Designing a minibinder for a VOC domain protein

The target is a VOC (vicinal oxygen chelate) domain-containing protein from Chloroflexota, possibly represented here by a single domain. The site is a set of beta strands flanked by helices and loops.

Target sequence: MLSRLLIGMKTKFDGTAVGGIGASRRGARNAYVNFGNVQVELIEAVDQSQLGGKSYVMDHVGYIVGDINSAILDCKDRGFCFIADEPMTNRVGQTLLYFDTETTMGTRMHLTELNS

Starting binder, 74 residues: MTEEEKQNAATREVNEILKKYADHPDSVTPHIIVPKSEGEDSDEAVEAVMRAIFENMRASGHTLPKKILDFIDQ

Folding the sequences together gives this model.
Amino acid sequence: MLSRLLIGMKTKFDGTAVGGIGASRRGARNAYVNFGNVQVELIEAVDQSQLGGKSYVMDHVGYIVGDINSAILDCKDRGFCFIADEPMTNRVGQTLLYFDTETTMGTRMHLTELNS
Amino acid sequence: MTEEEKQNAATREVNEILKKYADHPDSVTPHIIVPKSEGEDSDEAVEAVMRAIFENMRASGHTLPKKILDFIDQ
């Protein structure tokens, strides 16, 4: 499914792949595809139970920002917390930091600064 | 307030904060889990999953290219 979706998104919808198919930090196969200013991460299920009988699952969302450190400070000033004091880097060189879900009402989300 | 309404309110507040840091005002990067299946998927099955993903992204407020919007509306 993953490779077929990536090919379809690239060839039919002019999606731009970032780094191709690789392994995430958790070892699952993933791919990143850009459509203009929107980036999608496709993550291959490690266990089919992750899908709950559905054809896909929205796992979480990331916010693309131009200055992650300033964005972190502004979010903290507004009452949001993060799981760590410093951002982390993913396999395609993007910088990200997850919100503390206690401050986002259980919603999994993170800030993301792309390689620019 | 329902759990969904609380989550939507948090998302709106984060979007409001991030307007000045974003390259575009509505950009949210979805992270989507897809089936571990190869070679058995028909072209129709792959297209149906792709359509469902794009429809969910639009419903979540993502700004999508015209080509994708036209595809969703077919």

The binder sets its lone strand between target strands, with helices on either side. All structures and binding effects here are model predictions, and experiments might disagree. Each round mutates the binder's best version so far, the working design, and is compared with it.

Round 1. Lysine goes in place of Asp23, a loop residue with no steady contact, and glutamine in place of Val49, which rests on target Met1 and Leu5 from the second helix. Is affinity left intact? Result: Yes, predicted affinity is about the same, and the starting binder stays. Gln49 keeps those contacts and hydrogen-bonds to the backbone of target Ser55, while Lys23 only grazes target Gly66. The new bond may merely repay the cost of taking glutamine out of water.

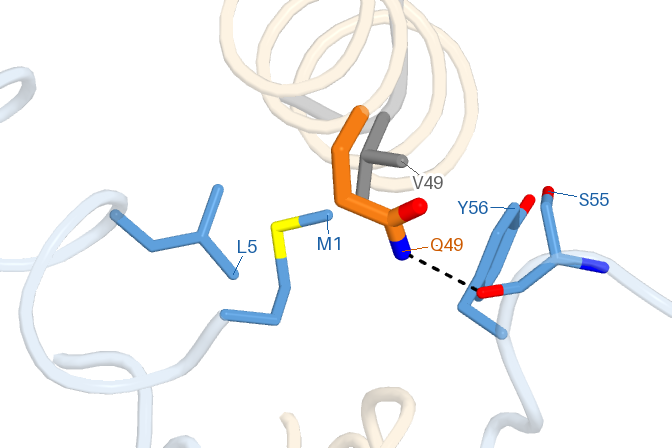
Glutamine in place of binder Val49 near target Met1, Leu5 and Ser55, with the old side chain gray, the new one orange and target residues blue. Here and below, any dashes link polar atoms that lie close in one sampled model; a bond that most other predictions lack is treated as absent in the text.

Round 2. On the strand, leucine goes in place of Val28, which touches target Val61 and Tyr63, and valine in place of Thr29, which touches target Gln39 and Gly62. What does this do to binding? Result: Nothing notable is predicted, and neither mutation is kept. Leu28 has the same partners, and Val29 adds target Val40 and Ile64. Small losses along the binder's first helix may offset that gain.

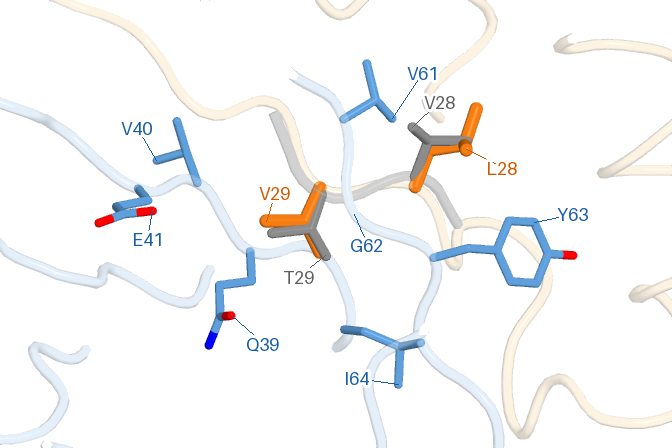
Leucine in place of binder Val28 and valine in place of Thr29, with target Gln39, Val40 and Val61 to Ile64.

Round 3. Histidine goes in place of Lys36, a loop residue against target Glu44, and tryptophan in place of Met57, which meets target Val40 from the second helix. Should this variant bind worse? Result: No, it should bind about the same, so the working design stands. His36 hydrogen-bonds to target Glu44, and Trp57 also reaches target Phe35 and Val38. Binder Phe54 and Pro65 lose that same Phe35, suggesting an exchange of contacts with little net gain.

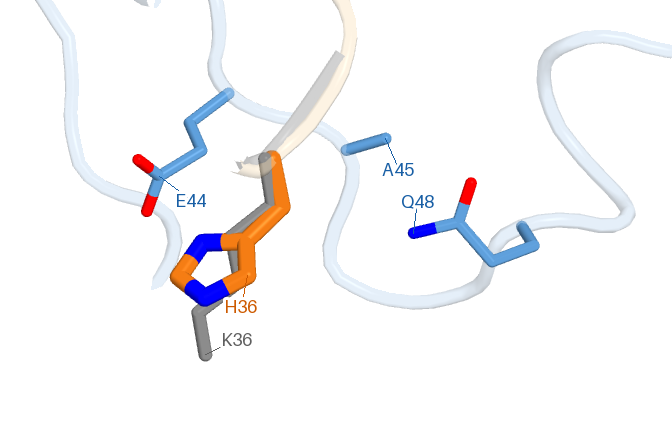
Histidine in place of binder Lys36, with target Glu44, Ala45 and Gln48.

Round 4. Two strand residues change: tyrosine in place of Ile32, which touches target Tyr56 and Met58, and isoleucine in place of Val34, which touches target Met1, Leu2 and Leu5. What happens to binding? Result: It is predicted to improve greatly, and this becomes the working design. Both positions keep their backbone hydrogen bonds and packing partners. Tyr32 adds target Val40, and neighbouring binder His31 gains target Ile43 and a bond to the His60 backbone. The larger side chains probably fill nonpolar space better, though this round cannot divide the credit.

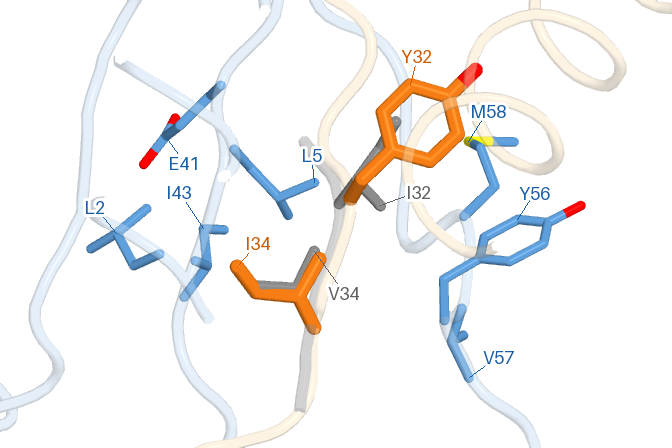
Tyrosine in place of binder Ile32 and isoleucine in place of Val34, with target Leu2, Leu5, Glu41, Ile43, Tyr56 and Met58.

Round 5. Take valine in place of Tyr32, whose ring lies against target Val40, Tyr56 and Met58. Does this favour or disfavour binding? Result: It strongly disfavours predicted binding, so tyrosine stays. Valine keeps the backbone pairing but misses target Val40, and binder His31 gives up its recent gains. A small side chain apparently leaves this space underfilled.

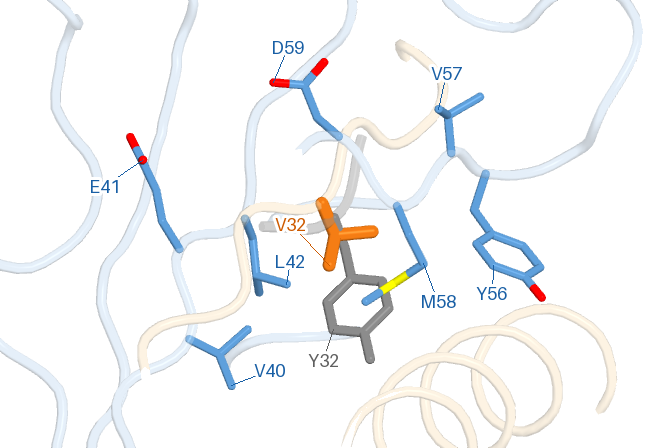
Valine in place of binder Tyr32, with target Val40, Glu41, Tyr56 and Met58.

Round 6. Consider serine in place of Asp26, which touches target Val38 from the loop before the strand. Is affinity left intact? Result: Predicted affinity actually increases, and serine joins the working design. Ser26 hydrogen-bonds to target Asn34 and rests on Gln39. The first helix also shifts its contacts: binder Glu4 bonds to target Tyr56, and binder Gln7 trades target Met105 for Met58. A small neutral hydroxyl plausibly suits these amides better than a carboxylate, although the gain may also reflect the altered pose.

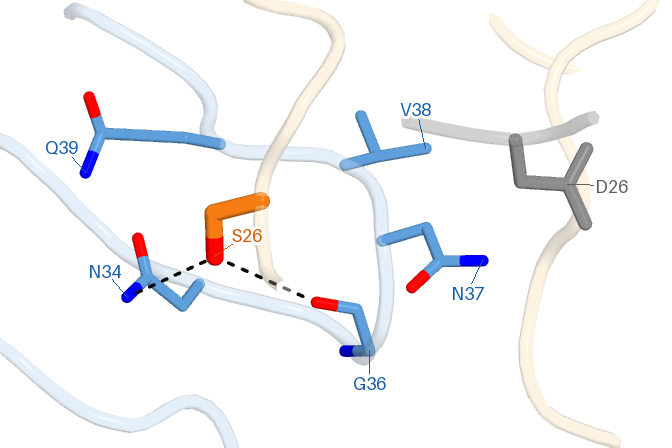
Serine in place of binder Asp26, with target Asn34, Val38 and Gln39 and the old binder laid onto the new pose.

Round 7. Next door, methionine goes in place of Ser27, whose backbone bonds to target Asn37 and Ile64. What does this do to binding? Result: Predicted binding holds steady, and serine stays. Met27 lies against target Gln39 and Ile64 but drops the Asn37 bond, perhaps an even trade.

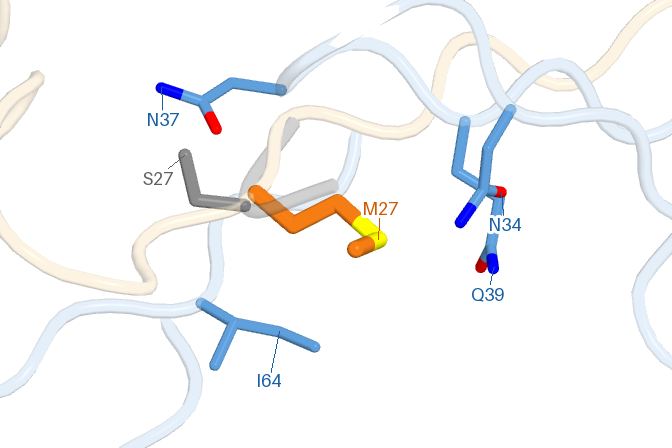
Methionine in place of binder Ser27, with target Asn37, Gln39 and Ile64.

Round 8. Glutamate goes in place of Lys6, which touches target Met105 from the first helix, and phenylalanine in place of Ile33, a strand residue against target Ala45 and Asp59. Should this variant bind worse? Result: Yes, it is expected to bind worse and is set aside. Glu6 still touches target Met105 and Phe33 adds target Ile43 and Gln50, but binder Gln7 loses target Met58. Either the reversed charge or the bulky ring could be responsible.

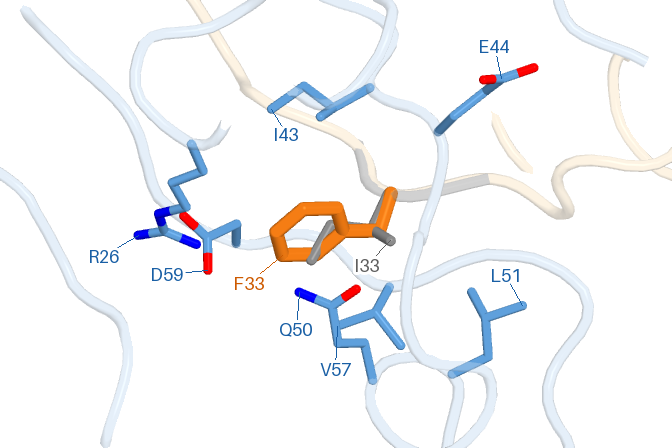
Phenylalanine in place of binder Ile33, with target Ile43, Gln50, Val57 and Asp59.

Round 9. Proline goes in place of Ala10, which meets target Thr104 from the first helix, and histidine in place of Tyr32, packed against target Val40, Tyr56 and Met58. What happens to binding? Result: It gets much weaker in the prediction, and both mutations are dropped. Pro10 adds target Met105, while His32 misses target Val40, as valine did. Proline may distort the helix and the smaller, more polar ring may fit poorly, but their effects cannot be separated.

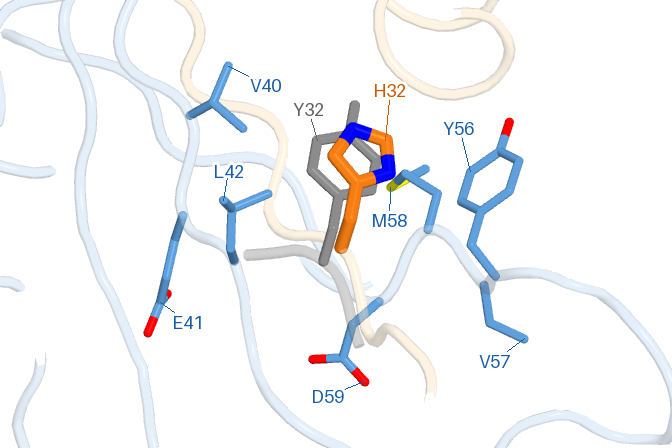
Histidine in place of binder Tyr32, with target Val40, Glu41, Tyr56 and Met58.

Round 10. Take aspartate in place of Asn15, a first-helix residue that packs against and hydrogen-bonds to target Tyr63. Does this favour or disfavour binding? Result: It heavily disfavours computed binding, so asparagine stays. Asp15 keeps both interactions, but binder Glu4 and Gln7 lose target Tyr56 and Met58. Since the shape hardly changes, the likely cost is a charge partly shielded from water.

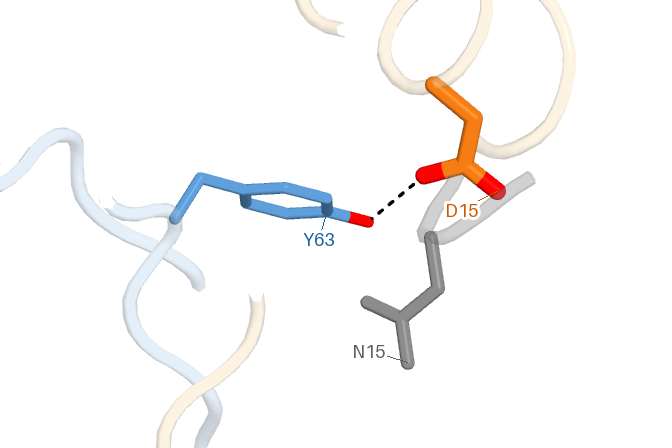
Aspartate in place of binder Asn15, with target Tyr63 and the old binder laid onto the new pose.

Round 11. Consider tyrosine in place of Pro30, a strand residue that touches target Val38 and pairs with the backbone of target Glu41. Is affinity left intact? Result: No, predicted affinity drops sharply, and proline stays. Tyr30 adds target Val61 and a backbone bond to target Gln39, so its own contacts do not explain the loss. Proline's rigidity may help hold the strand in its binding shape.

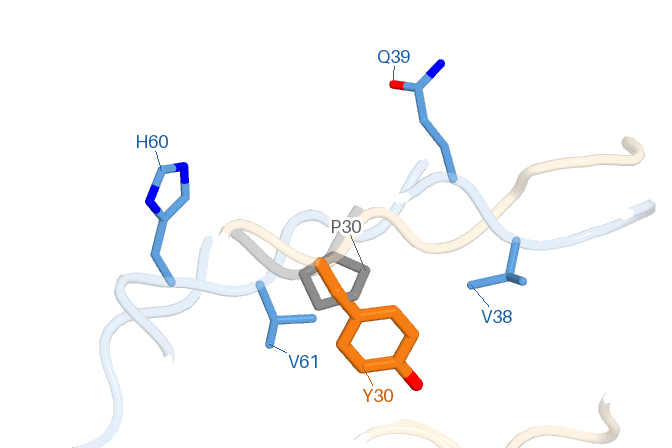
Tyrosine in place of binder Pro30, with target Val38, Gln39 and Val61.

Round 12. Leucine goes in place of Val14, nestled from the first helix among target Tyr63, Phe80, Phe99 and Met109, and alanine in place of Asp23, which grazes target Gly66. What does this do to binding? Result: It greatly weakens predicted binding, and neither is kept. Ala23 gains target Val65 and a backbone bond to Ile64, while Leu14 loses target Tyr63 and Phe99. Leucine may be the wrong shape for this pocket, though it is not tested alone.

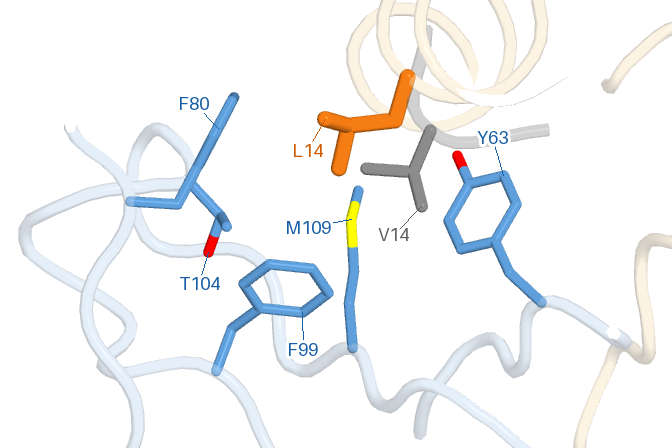
Leucine in place of binder Val14, with target Tyr63, Phe80, Phe99 and Met109.

Round 13. Take glutamine in place of Tyr32, the ring against target Val40, Tyr56 and Met58. Should this variant bind worse? Result: Yes, it should bind far worse, so tyrosine stays. Like valine and histidine, glutamine keeps the backbone bonds but misses target Val40. Together these variants suggest that the position needs a large, mostly nonpolar ring.

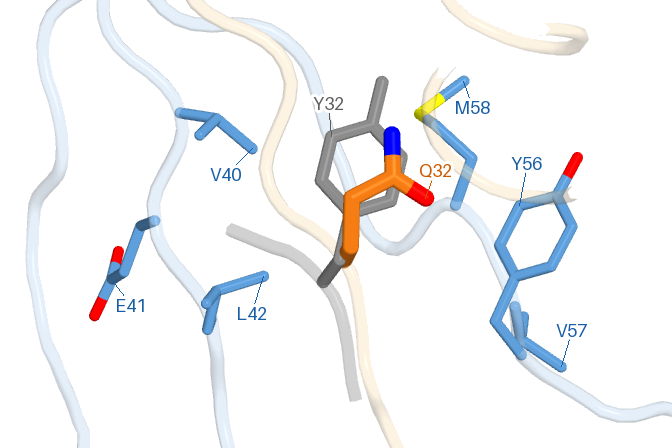
Glutamine in place of binder Tyr32, with target Val40, Glu41, Tyr56 and Met58.

Round 14. Threonine goes in place of Pro30, which touches target Val38, and valine in place of Ile33, which touches target Ala45 and Asp59. What happens to binding? Result: It is modelled as much weaker, and the working design stands. Val33 keeps its partners. Thr30 swaps target Val38 for Val40 and adds a backbone bond to Gln39, while binder Ser26 loses target Asn34 and Gln39. Round 11 makes the missing proline a suspect, but valine may contribute.

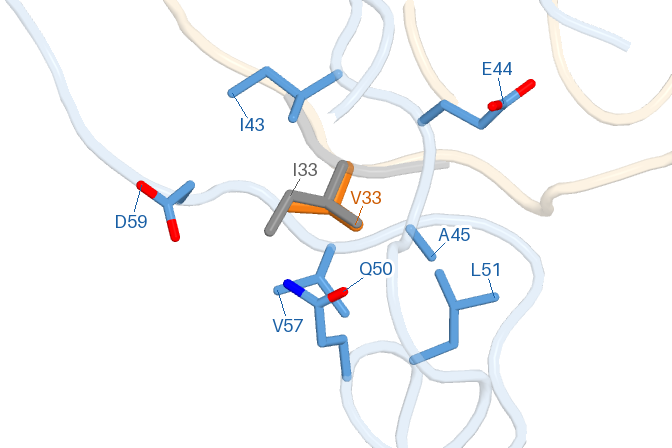
Valine in place of binder Ile33, with target Ala45, Val57 and Asp59.

Round 15. Arginine goes in place of Lys6, against target Met105, and aspartate in place of Pro35, which rests on target Leu51 and Ser55 just past the strand. Does this favour or disfavour binding? Result: It disfavours predicted binding, and both are discarded. Arg6 keeps its contact, while Asp35 loses target Ser55 and hydrogen-bonds to target Gln48. A charge beside target Leu51 or a looser loop could be costly, but arginine cannot be excluded.

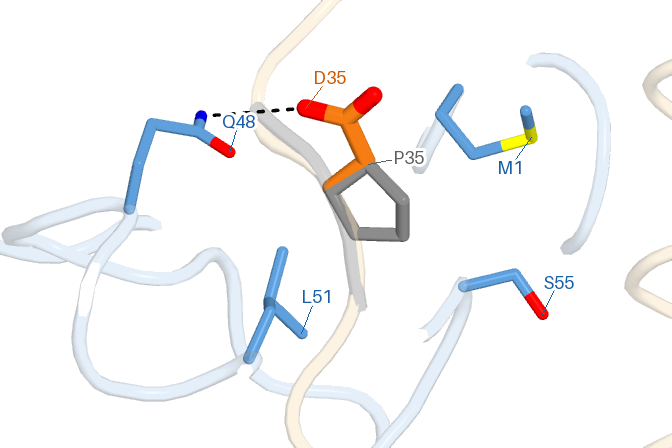
Aspartate in place of binder Pro35, with target Gln48, Leu51 and Ser55.

Round 16. Consider leucine in place of Ile33, against target Ala45 and Asp59. Is affinity left intact? Result: Yes, computed affinity is about the same, and isoleucine stays. Leu33 packs against target Ile43 and Val57 instead, keeping the backbone bond to Val57. An aliphatic side chain of equal size seems to serve equally well.

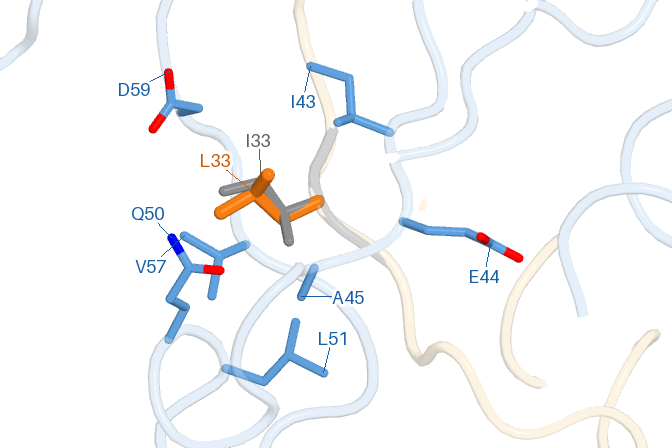
Leucine in place of binder Ile33, with target Ile43, Ala45, Val57 and Asp59.

Round 17. Phenylalanine goes in place of Met57, against target Val40, and methionine in place of Phe71, which meets target Phe13 from the third helix. What does this do to binding? Result: It weakens predicted binding greatly, and neither is kept. Phe57 adds target Val38 and Met71 still touches Phe13, so the contacts explain little. Tryptophan at 57 was tolerated in round 3, which hints that losing the Phe71 ring matters, although that was a different pairing and background.

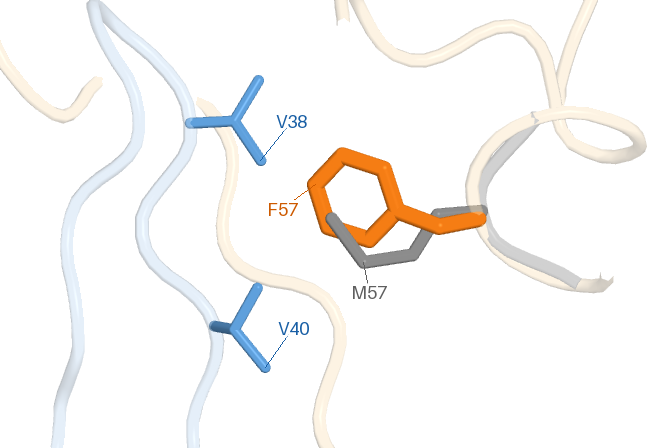
Phenylalanine in place of binder Met57, with target Val38 and Val40.

Round 18. On the first helix, alanine goes in place of Glu13, which touches target Phe80 and forms a salt bridge with Arg78, and valine in place of Lys20, salt-bridged to target Asp74. Should this variant bind worse? Result: Yes, it is expected to bind far worse and is dropped. Neither new residue makes a steady contact. Losing the complementary charges is the likely cause, though each bridge's share is unknown.

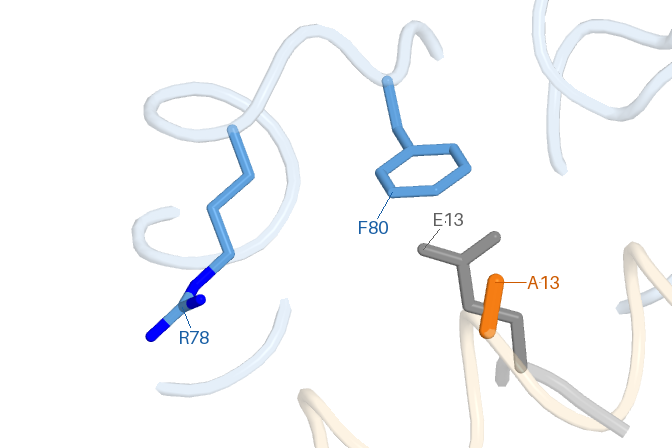
Alanine in place of binder Glu13, with target Arg78 and Phe80.

Round 19. Take valine in place of Ala52, which touches target Tyr56 from the second helix. What happens to binding? Result: It is roughly unchanged in the prediction, and alanine stays. Val52 meets the same ring and nothing new, so its extra bulk apparently adds little.

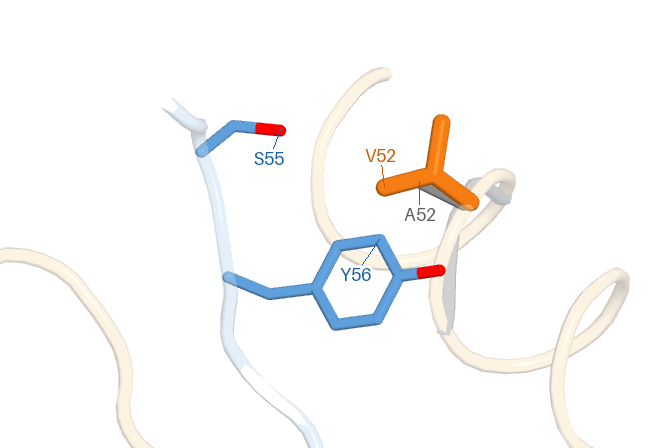
Valine in place of binder Ala52, with target Ser55 and Tyr56.

The best design comes from round 6. It carries serine in place of Asp26, tyrosine in place of Ile32 and isoleucine in place of Val34. Its interface is confidently modelled, and it is predicted to bind far better than the starting binder.

Final binder: MTEEEKQNAATREVNEILKKYADHPSSVTPHYIIPKSEGEDSDEAVEAVMRAIFENMRASGHTLPKKILDFIDQ

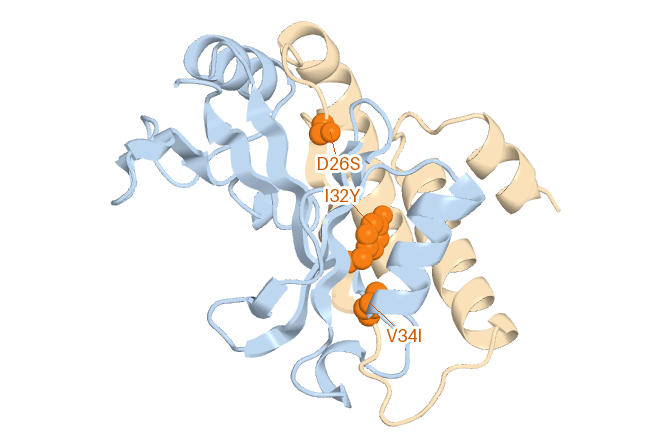
The whole final complex, with the target pale blue, the binder pale orange and the side chains that differ from the start as orange spheres.

What does this target want from a binder? The predictions favour a strand that pairs with the target backbone on both sides, around Glu41 to Ala45 and Val57 to Gly62. Along it they favour proline at binder position 30, a large aromatic at 32 reaching target Val40, and isoleucine or leucine at 33. Isoleucine at 34 fits against the target's first helix, though its separate benefit is untested.

Elsewhere on the binder, they favour a small neutral hydrogen-bonding residue at 26 and a neutral amide at 15, beside target Tyr63. Paired mutations suggest, less firmly, keeping Val14 in its hydrophobic pocket, Pro35 after the strand, Phe71 against target Phe13, and Glu13 and Lys20 opposite target Arg78 and Asp74.

The changes to avoid are smaller or more polar residues at binder position 32, a negative charge at 15 or 26, replacement of Pro30 and probably proline within the first helix. Added contacts alone are a poor guide, since several variants gain them with no rise in predicted affinity.